Designing a helical minibinder against an S23 ribosomal protein

The binder covered a helical face of the S23 ribosomal protein from Firmicutes bacterium CAG:822, where a strip of leucines and isoleucines runs between lysines and tyrosines.

Target sequence: MTEKLKVINDFKKTILYLDKIIINFPGNERVLKDKISNSMYEVLECMYMANEVNNYNRILYQKKIISKIKMIDFYLKISLDKKYISYKKYQKVCKHLLDNLKLIYGWIRYEKIS

Starting binder: MKSKKEIIKEKLKKYIKEFEKLLKEYSSDGDSSDDGIKIEAKRAEKLFDKVKSSDPSEEALENFLDDLEVLFFHFYLFYFDIV

Folding the sequences together gives this model.
Amino acid sequence: MTEKLKVINDFKKTILYLDKIIINFPGNERVLKDKISNSMYEVLECMYMANEVNNYNRILYQKKIISKIKMIDFYLKISLDKKYISYKKYQKVCKHLLDNLKLIYGWIRYEKIS
Amino acid sequence: MKSKKEIIKEKLKKYIKEFEKLLKEYSSDGDSSDDGIKIEAKRAEKLFDKVKSSDPSEEALENFLDDLEVLFFHFYLFYFDIV
């Protein structure tokens, strides 16, 4: 229980940070902004679903979370290439996502061992 | 009170120790032949060896820590197996 709550709350902080980054994208860039925004909220939805299902189905949602974070990284790399974000800002997002992944993998490993 | 430089060095040591633990746990799960993991382990060791050689500037250490965190993010994201 506590591990699940920590994972969700920590990712909510990452959402707030990502929101601050994407709000500064150029006004004519809607597609990339929307893809990042949708993907980050879909991760949160998967986290809530993982809490509501049995252990077998929980692993499937946990893997889905990882896939969506891979897509977020891809969109962030495109954003970096288009110079919407600096490399330093990309590094800071990576730090947030690293902390999130450590908690997600800790959650998965705890359930696997237990 | 520890200097900022010393704080960064301590964080780097913790990351390397964590990486060594992950490699051991990943190998224990039975898939130890993944060349990607070995490549990332060598990159982390090279990065840490640069820190252990004497006295880089605080700015160089901060940049190094930021680069290492990106490396670890990609390791956890693409190479860590949750099966």

The binder's third helix lay along this strip, while its first helix offered acidic side chains to the target's Lys102 and Arg109. All structures and outcomes here are model predictions, untested by experiment.

Each variant was made from, and compared with, the best design so far, called the working design. Mutated positions always belong to the binder, and the residues they touch to the target.

1. Tyr15Leu, Phe73Met, Leu77Asn and Ile82Met changed a peripheral tyrosine and three hydrophobic contacts. Phe73 had lain against the target's Ile69, Asp73, Cys94, Leu97, Leu98 and Leu101, Leu77 against an overlapping patch, and Ile82 near Ile108. Predicted binding was weaker. Met73 and Asn77 both lost Ile69, Asn77 also lost Leu101, and Met82 found no stable partner, suggesting poorer cover of the hydrophobic strip.

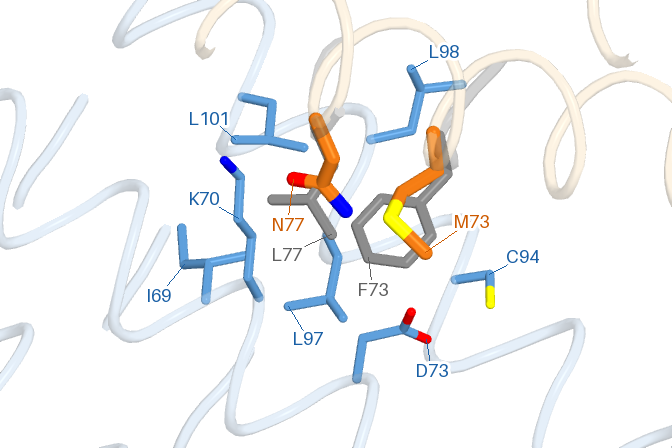
Phe73Met and Leu77Asn near the target's Ile69, Lys70, Asp73 and Leu101, with old side chains gray, new ones orange and target residues blue. In every panel, a dashed line is a polar contact in that particular model; the discussion ignores those that don't recur across predictions.

2. Tyr15Trp, Glu25Met, Asp67Leu and Leu77Lys came together. Glu25 had paired with Arg109, Asp67 had hydrogen-bonded to Gln91, and Leu77 had covered Ile69 and Leu101. The variant underperformed badly in silico. Trp15 settled against Leu98 and Lys102, but both polar links disappeared. Lys77 traded hydrophobic contacts for a salt bridge to the target's Asp73, close to the target's own Lys77, where repulsion may have added to the cost.

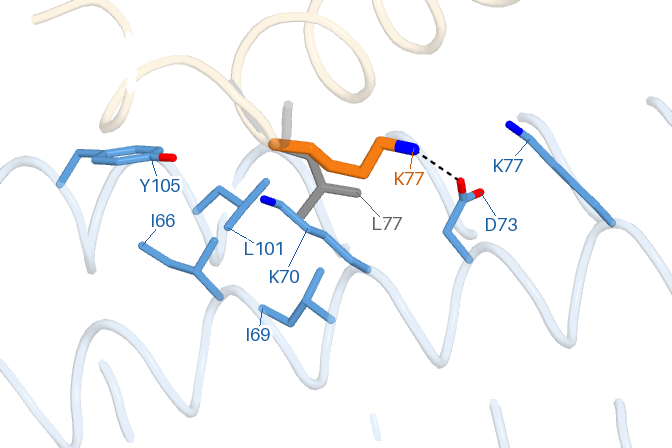
Leu77Lys with the target's Ile69, Asp73, Lys77 and Leu101.

3. Glu25Gln, Asp66Phe and Glu69Met removed acids that touched Arg109, Lys88 and Lys95, respectively, while Phe78Tyr altered a ring resting on Lys70. The set was predicted to be neutral. Phe66 lay against Gln91 and Lys92, and Tyr78 hydrogen-bonded to the target's Asp73, perhaps offsetting the lost salt bridges.

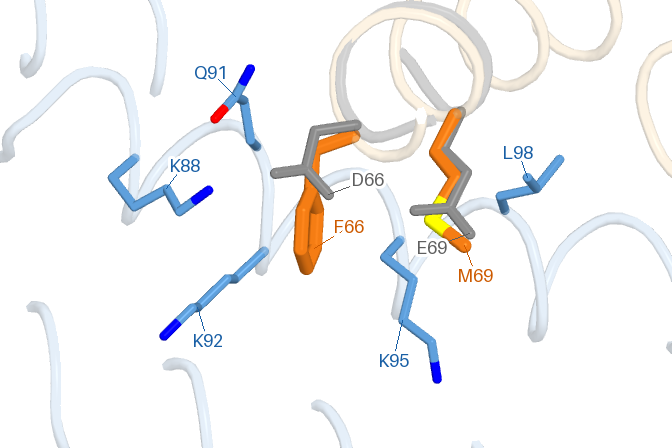
Asp66Phe and Glu69Met near the target's Lys88, Gln91, Lys92 and Lys95.

4. Lys21Pro changed a residue outside the interface, and Asn63Asp one hydrogen-bonded to Lys88. Predicted binding was essentially unchanged. Asp63 formed a salt bridge with Lys88, but the binder's Glu25 lost its bridge to Arg109, so the changes may have cancelled.

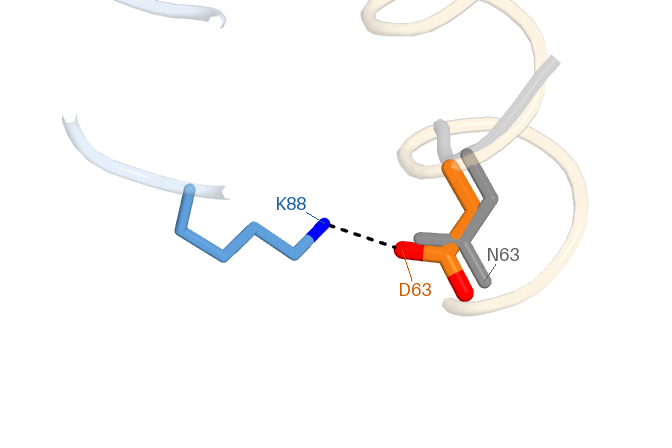
Asn63Asp beside the target's Lys88.

5. Glu69Leu replaced a contact with Lys95 and Leu98, and Tyr76Asp a ring spanning Leu98, Leu101, Lys102 and Tyr105. The pair was predicted to weaken binding. Asp76 bridged to Lys102 but gave up Leu101, and the binder's Glu18 and Glu25 lost their salt bridges. A charge was probably a poor substitute for nonpolar surface here.

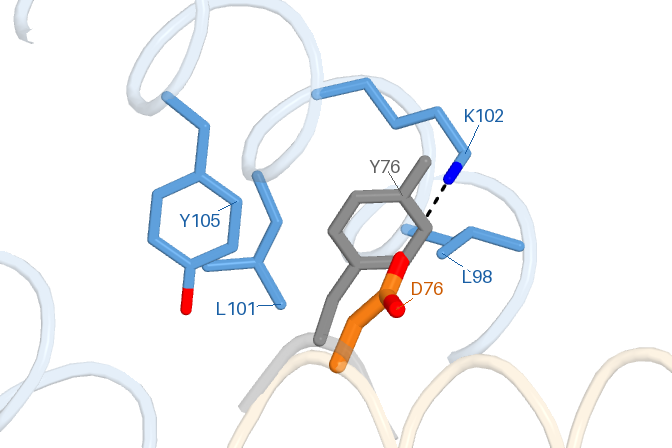
Tyr76Asp with the target's Leu98, Leu101, Lys102 and Tyr105.

6. Ala41Phe, away from the target, accompanied Asp66Leu, Glu69Tyr and Val70Ala. Asp66 had paired with Lys88, Glu69 had touched Lys95 and Leu98, and Val70 had met Gln91 and Cys94. This variant outperformed in silico and became the working design. Leu66 lay along Lys88 and Gln91, Tyr69 along Lys95, and Ala70 against Cys94, while the binder's His74 gained packing against Tyr90. Lysine's hydrocarbon stem can support nonpolar neighbours, and alanine may have eased the fit, though no mutation was isolated.

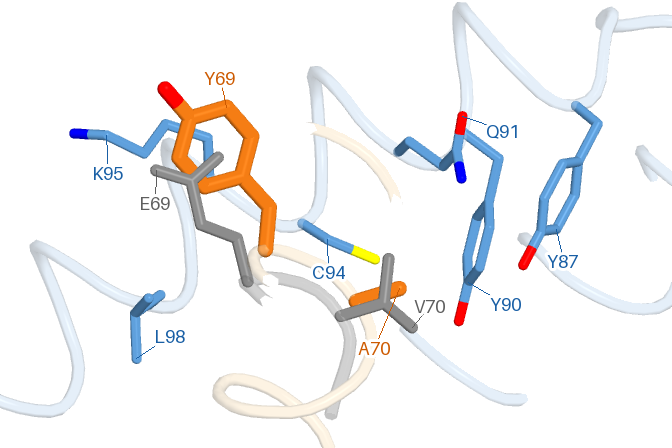
Glu69Tyr and Val70Ala near the target's Tyr90, Gln91, Cys94 and Lys95.

7. Tyr15Glu and Tyr76Met replaced two rings, both touching Leu98 and the latter also Lys102 and Tyr105. Predicted binding was stronger, and both were carried forward. Glu15 formed a salt bridge with Lys102, and Met76 restored a contact with Leu101 lost in the previous step. Charge pairing at the edge and flexible packing within may both have helped.

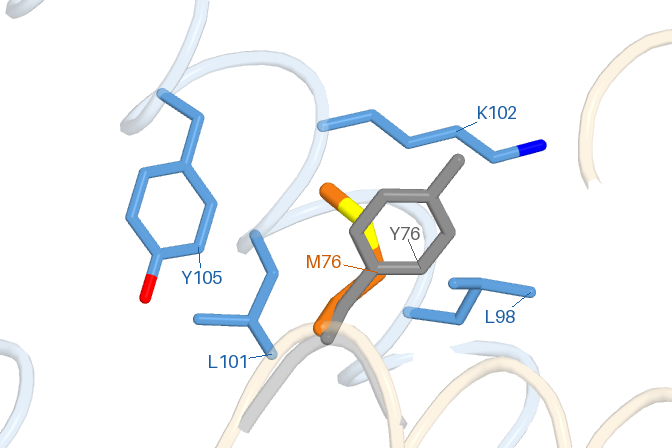
Tyr76Met with the target's Leu98, Leu101, Lys102 and Tyr105.

8. Glu15His, Asn63Asp, Met76Leu and Phe80Tyr altered the Lys102 salt bridge, a marginal Lys88 contact, the packing around Leu101 and a ring against Tyr105. The predicted effect was neutral. His15 hydrogen-bonded to Lys102, Asp63 paired with Lys88, Leu76 kept Leu98 and Leu101, and Tyr80 reached Arg109. Similar chemistry seemingly did a similar job.

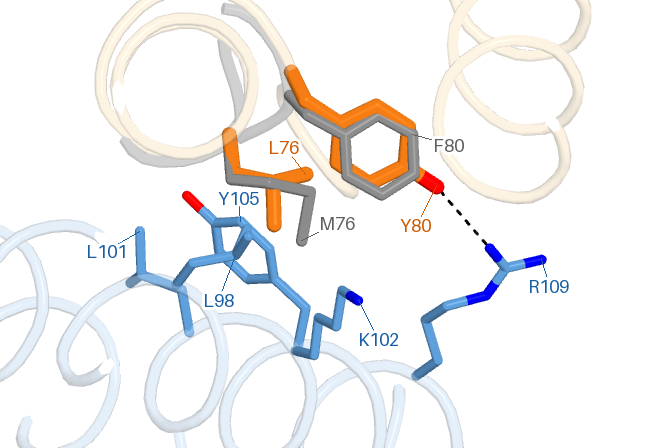
Met76Leu and Phe80Tyr near the target's Leu98, Leu101, Tyr105 and Arg109.

9. Asn63Thr changed a residue that only grazed Lys88, and Phe73Asp the ring in the middle of the hydrophobic strip. The pair was predicted to be severely deleterious. No reliable binding arrangement emerged, so new contacts could not be assigned. Placing a charge among leucines, near the target's Asp73, was the likelier cause.

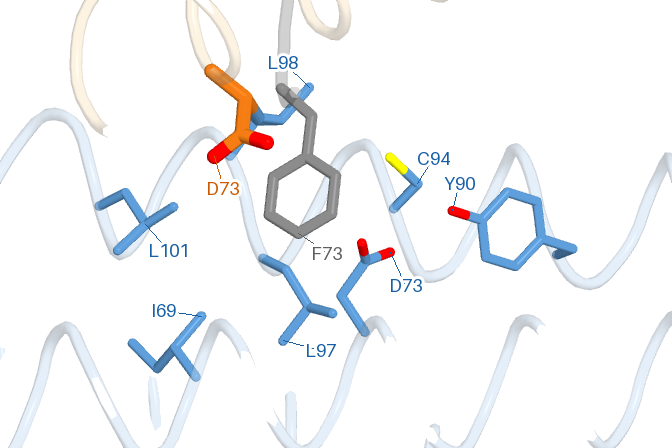
Phe73Asp with the target's Ile69, Asp73, Leu97, Leu98 and Leu101.

10. Met76His, Phe78Leu, Phe80Trp and Ile82Met changed residues that touched the Leu101 patch, Lys70, Tyr105 and, faintly, Lys112. The variant underperformed in silico. Trp80 added Ile66 and Ile108, but His76 lost Tyr105, and Leu78 and Met82 made no lasting contact. The larger ring apparently could not compensate.

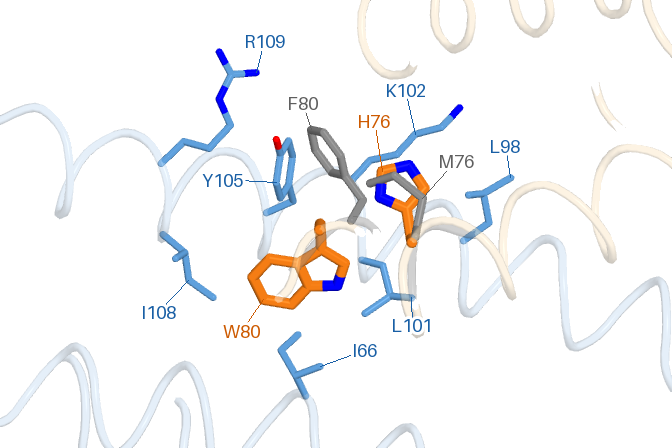
Met76His and Phe80Trp near the target's Ile66, Leu101, Tyr105 and Ile108.

11. Glu15Tyr and Met76Val changed two partners of Lys102, one charged and one nonpolar. Predicted binding was weaker. Tyr15 met Leu98 and Asp99, while Val76 reached only Leu98 and Leu101. The binder's Phe72 also left Lys102, so reduced engagement of that lysine was a plausible cause.

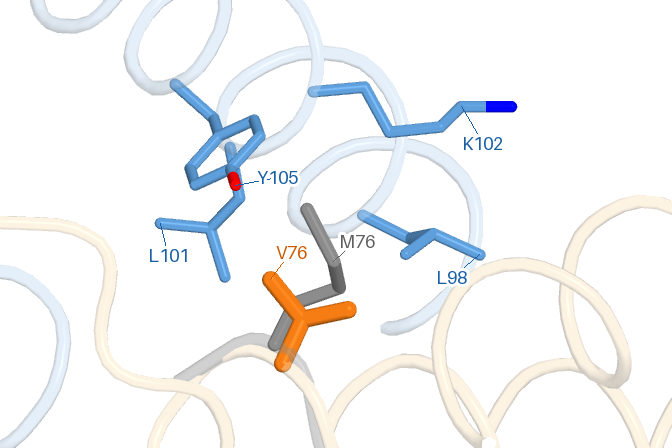
Met76Val with the target's Leu98, Leu101, Lys102 and Tyr105.

12. Tyr69Leu replaced the ring on Lys95, and Ile82Thr a loop residue brushing Lys112. In silico, the variant performed about as well as the working design. Leu69 touched Lys95 and Leu98, and Thr82 met Tyr105 and Ile108. The extra contacts brought no evident benefit, suggesting some tolerance at both positions.

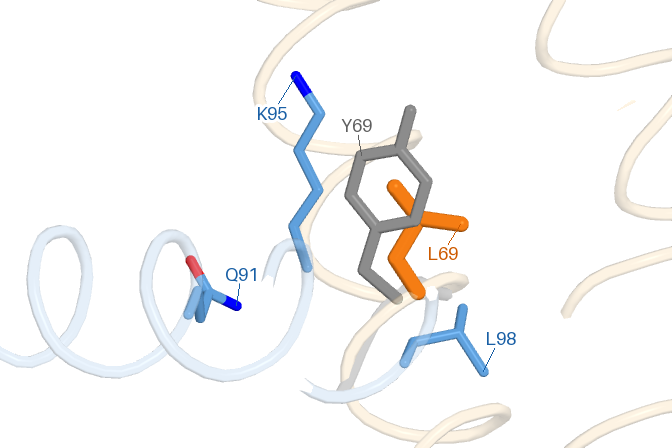
Tyr69Leu beside the target's Gln91, Lys95 and Leu98.

13. Glu25Ala, Leu66Phe, Phe72Met and His74Leu were combined. Glu25 had paired with Arg109, Leu66 had touched Lys88 and Gln91, Phe72 had covered Leu98 and Lys102, and His74 had hydrogen-bonded to Tyr90. Together they were predicted to be deleterious. Phe66 shifted toward Lys92 and Lys95, Ala25 lost Arg109, Met72 lost Lys102, and Leu74 scarcely reached Tyr90. These losses probably added up.

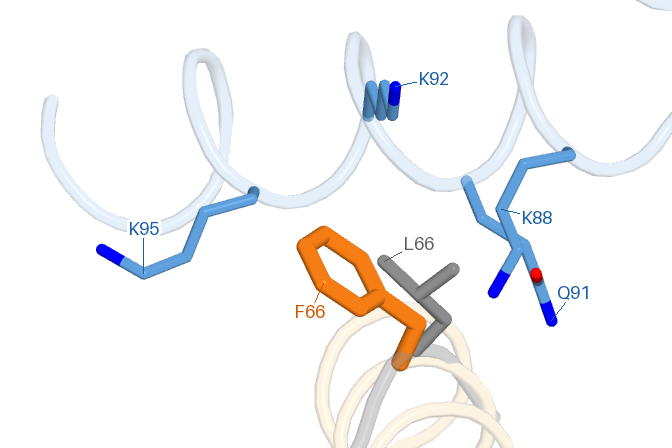
Leu66Phe with the target's Lys88, Gln91, Lys92 and Lys95.

14. Leu66Phe recurred with Phe72Tyr, Phe80Val and Ile82Phe, at positions touching Lys88, Leu98, Tyr105 and, marginally, Lys112. Predicted binding held level. Phe66 shifted as before, Tyr72 kept Leu98 and Lys102, Val80 met Ile66 and Tyr105, and Phe82 had no stable partner. This hinted that the previous variant's decline arose from mutations other than Leu66Phe.

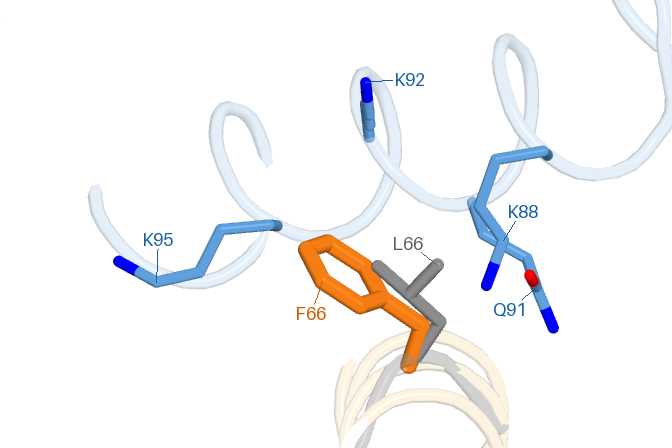
Leu66Phe among the target's Lys88, Gln91, Lys92 and Lys95.

15. Phe72Asn, Phe73Tyr, His74Phe and Leu77Ile reworked the centre of the third helix, which covered the hydrophobic strip, Lys102 and Tyr90. They were predicted to weaken binding. Tyr73 hydrogen-bonded to the target's Asp73 but lost Ile69 and Leu98, Asn72 lost Lys102, and Phe74 lost Tyr90. Ile77 kept most of its contacts, making the other mutations likelier causes.

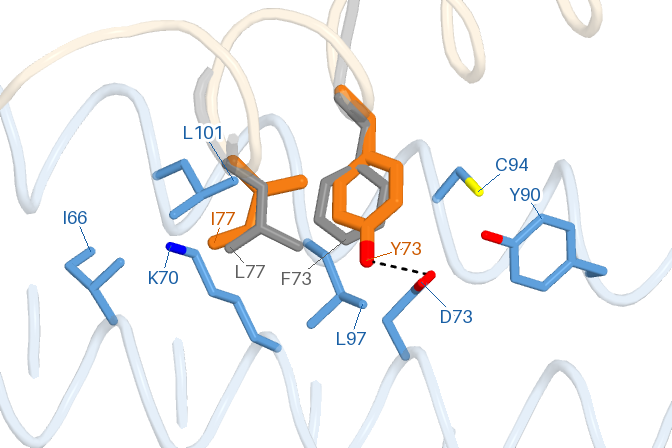
Phe73Tyr and Leu77Ile near the target's Lys70, Asp73, Leu97 and Leu101.

16. Glu18Gln, Tyr69Asp, Phe72Asn and Val83Gln changed a salt bridge to Lys102 and packing against Lys95, Leu98 and Lys63. Predicted binding was far weaker. Gln18 touched Lys102 without charge pairing, Asp69 touched Lys95 without forming a bridge, Asn72 kept only Leu98, and Gln83 came away. Shrinking two rings to small polar groups probably cost useful nonpolar surface.

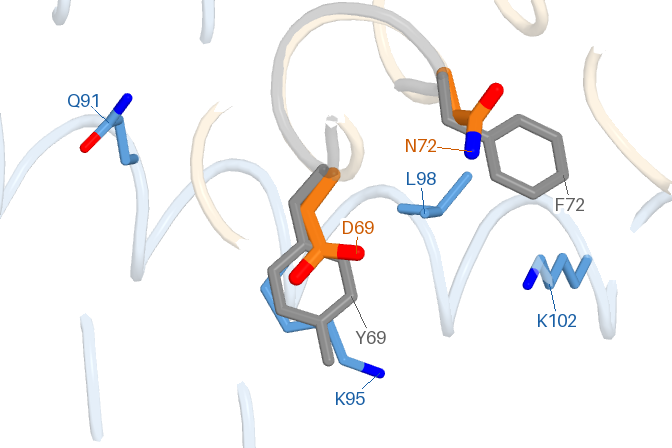
Tyr69Asp and Phe72Asn near the target's Lys95, Leu98 and Lys102.

17. Asp31Lys, Arg43Gln and Lys52Gln lay outside the interface, while Asp67Glu lengthened a hydrogen-bond partner of Gln91. The set was predicted to be beneficial and entered the working design. Glu67 kept its bond, and the binder's Glu25 and Ile82 gained contacts with Tyr105 and Leu101, respectively, although Met76 left Tyr105. The mutated residues' own contacts did not explain the improvement.

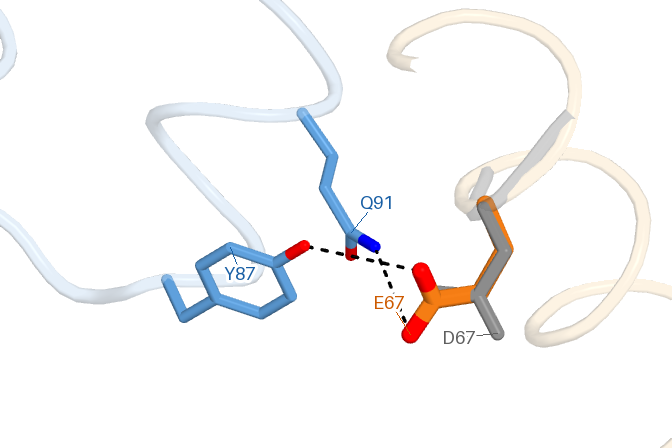
Asp67Glu beside the target's Tyr87 and Gln91.

18. Glu15Asp, Leu66Trp, Phe73Ile and Ile82Leu altered the Lys102 salt bridge, the Lys88 contact, the central ring and loop packing on Leu101, Ile104 and Tyr105. The variant fell far behind in silico. Trp66 spread onto Lys92 and Lys95, and Leu82 moved toward Lys63 and Ile66. Asp15 lost Lys102, and Ile73 lost the target's Ile69 and Asp73, suggesting that both side chains were too short.

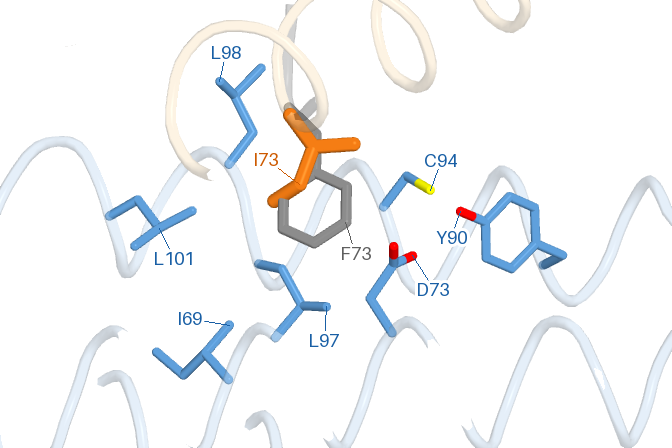
Phe73Ile with the target's Ile69, Asp73, Cys94, Leu98 and Leu101.

Variant 17 was the best overall, combining its mutations with those of variants 6 and 7. Its modelled interface was confident, and it far outperformed the starting binder in silico.

Final binder: MKSKKEIIKEKLKKEIKEFEKLLKEYSSDGKSSDDGIKIEFKQAEKLFDKVQSSDPSEEALENFLLELYALFFHFMLFYFDIV

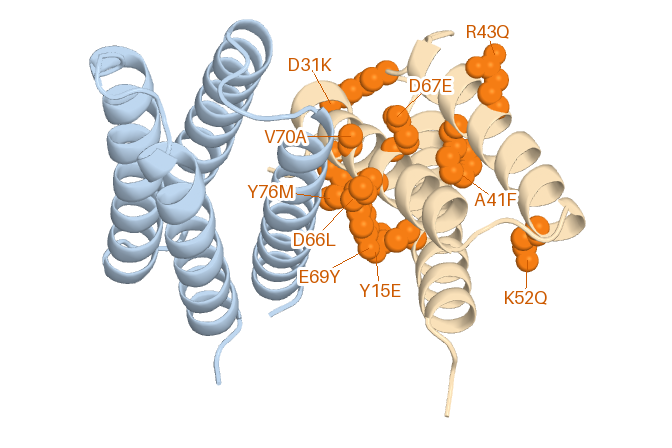
The final complex, with the target pale blue, the binder pale orange and side chains that differ from the start as orange spheres.

Because mutations came in groups, preferences at single positions remain inferences. The predictions favored a hydrophobic core on the binder's third helix: Phe73 over the target's Ile69, Cys94, Leu97, Leu98 and Leu101, flanked by an aromatic ring at 72, methionine or leucine at 76, and leucine at 77. Around that core, they favored nonpolar bulk at binder positions 66 and 69 against lysine stems, a small residue at 70, and His74 beside the target's Tyr90. At the edges, they favored Glu15 and Glu18 facing Lys102, and a hydrogen-bond partner at 67 for Gln91. Binder positions 63, 80 and 82 appeared more tolerant. The changes to avoid, by these predictions, were replacing Phe73, shrinking the ring at 72, and putting charges at 76 or 77, even where they could form a salt bridge.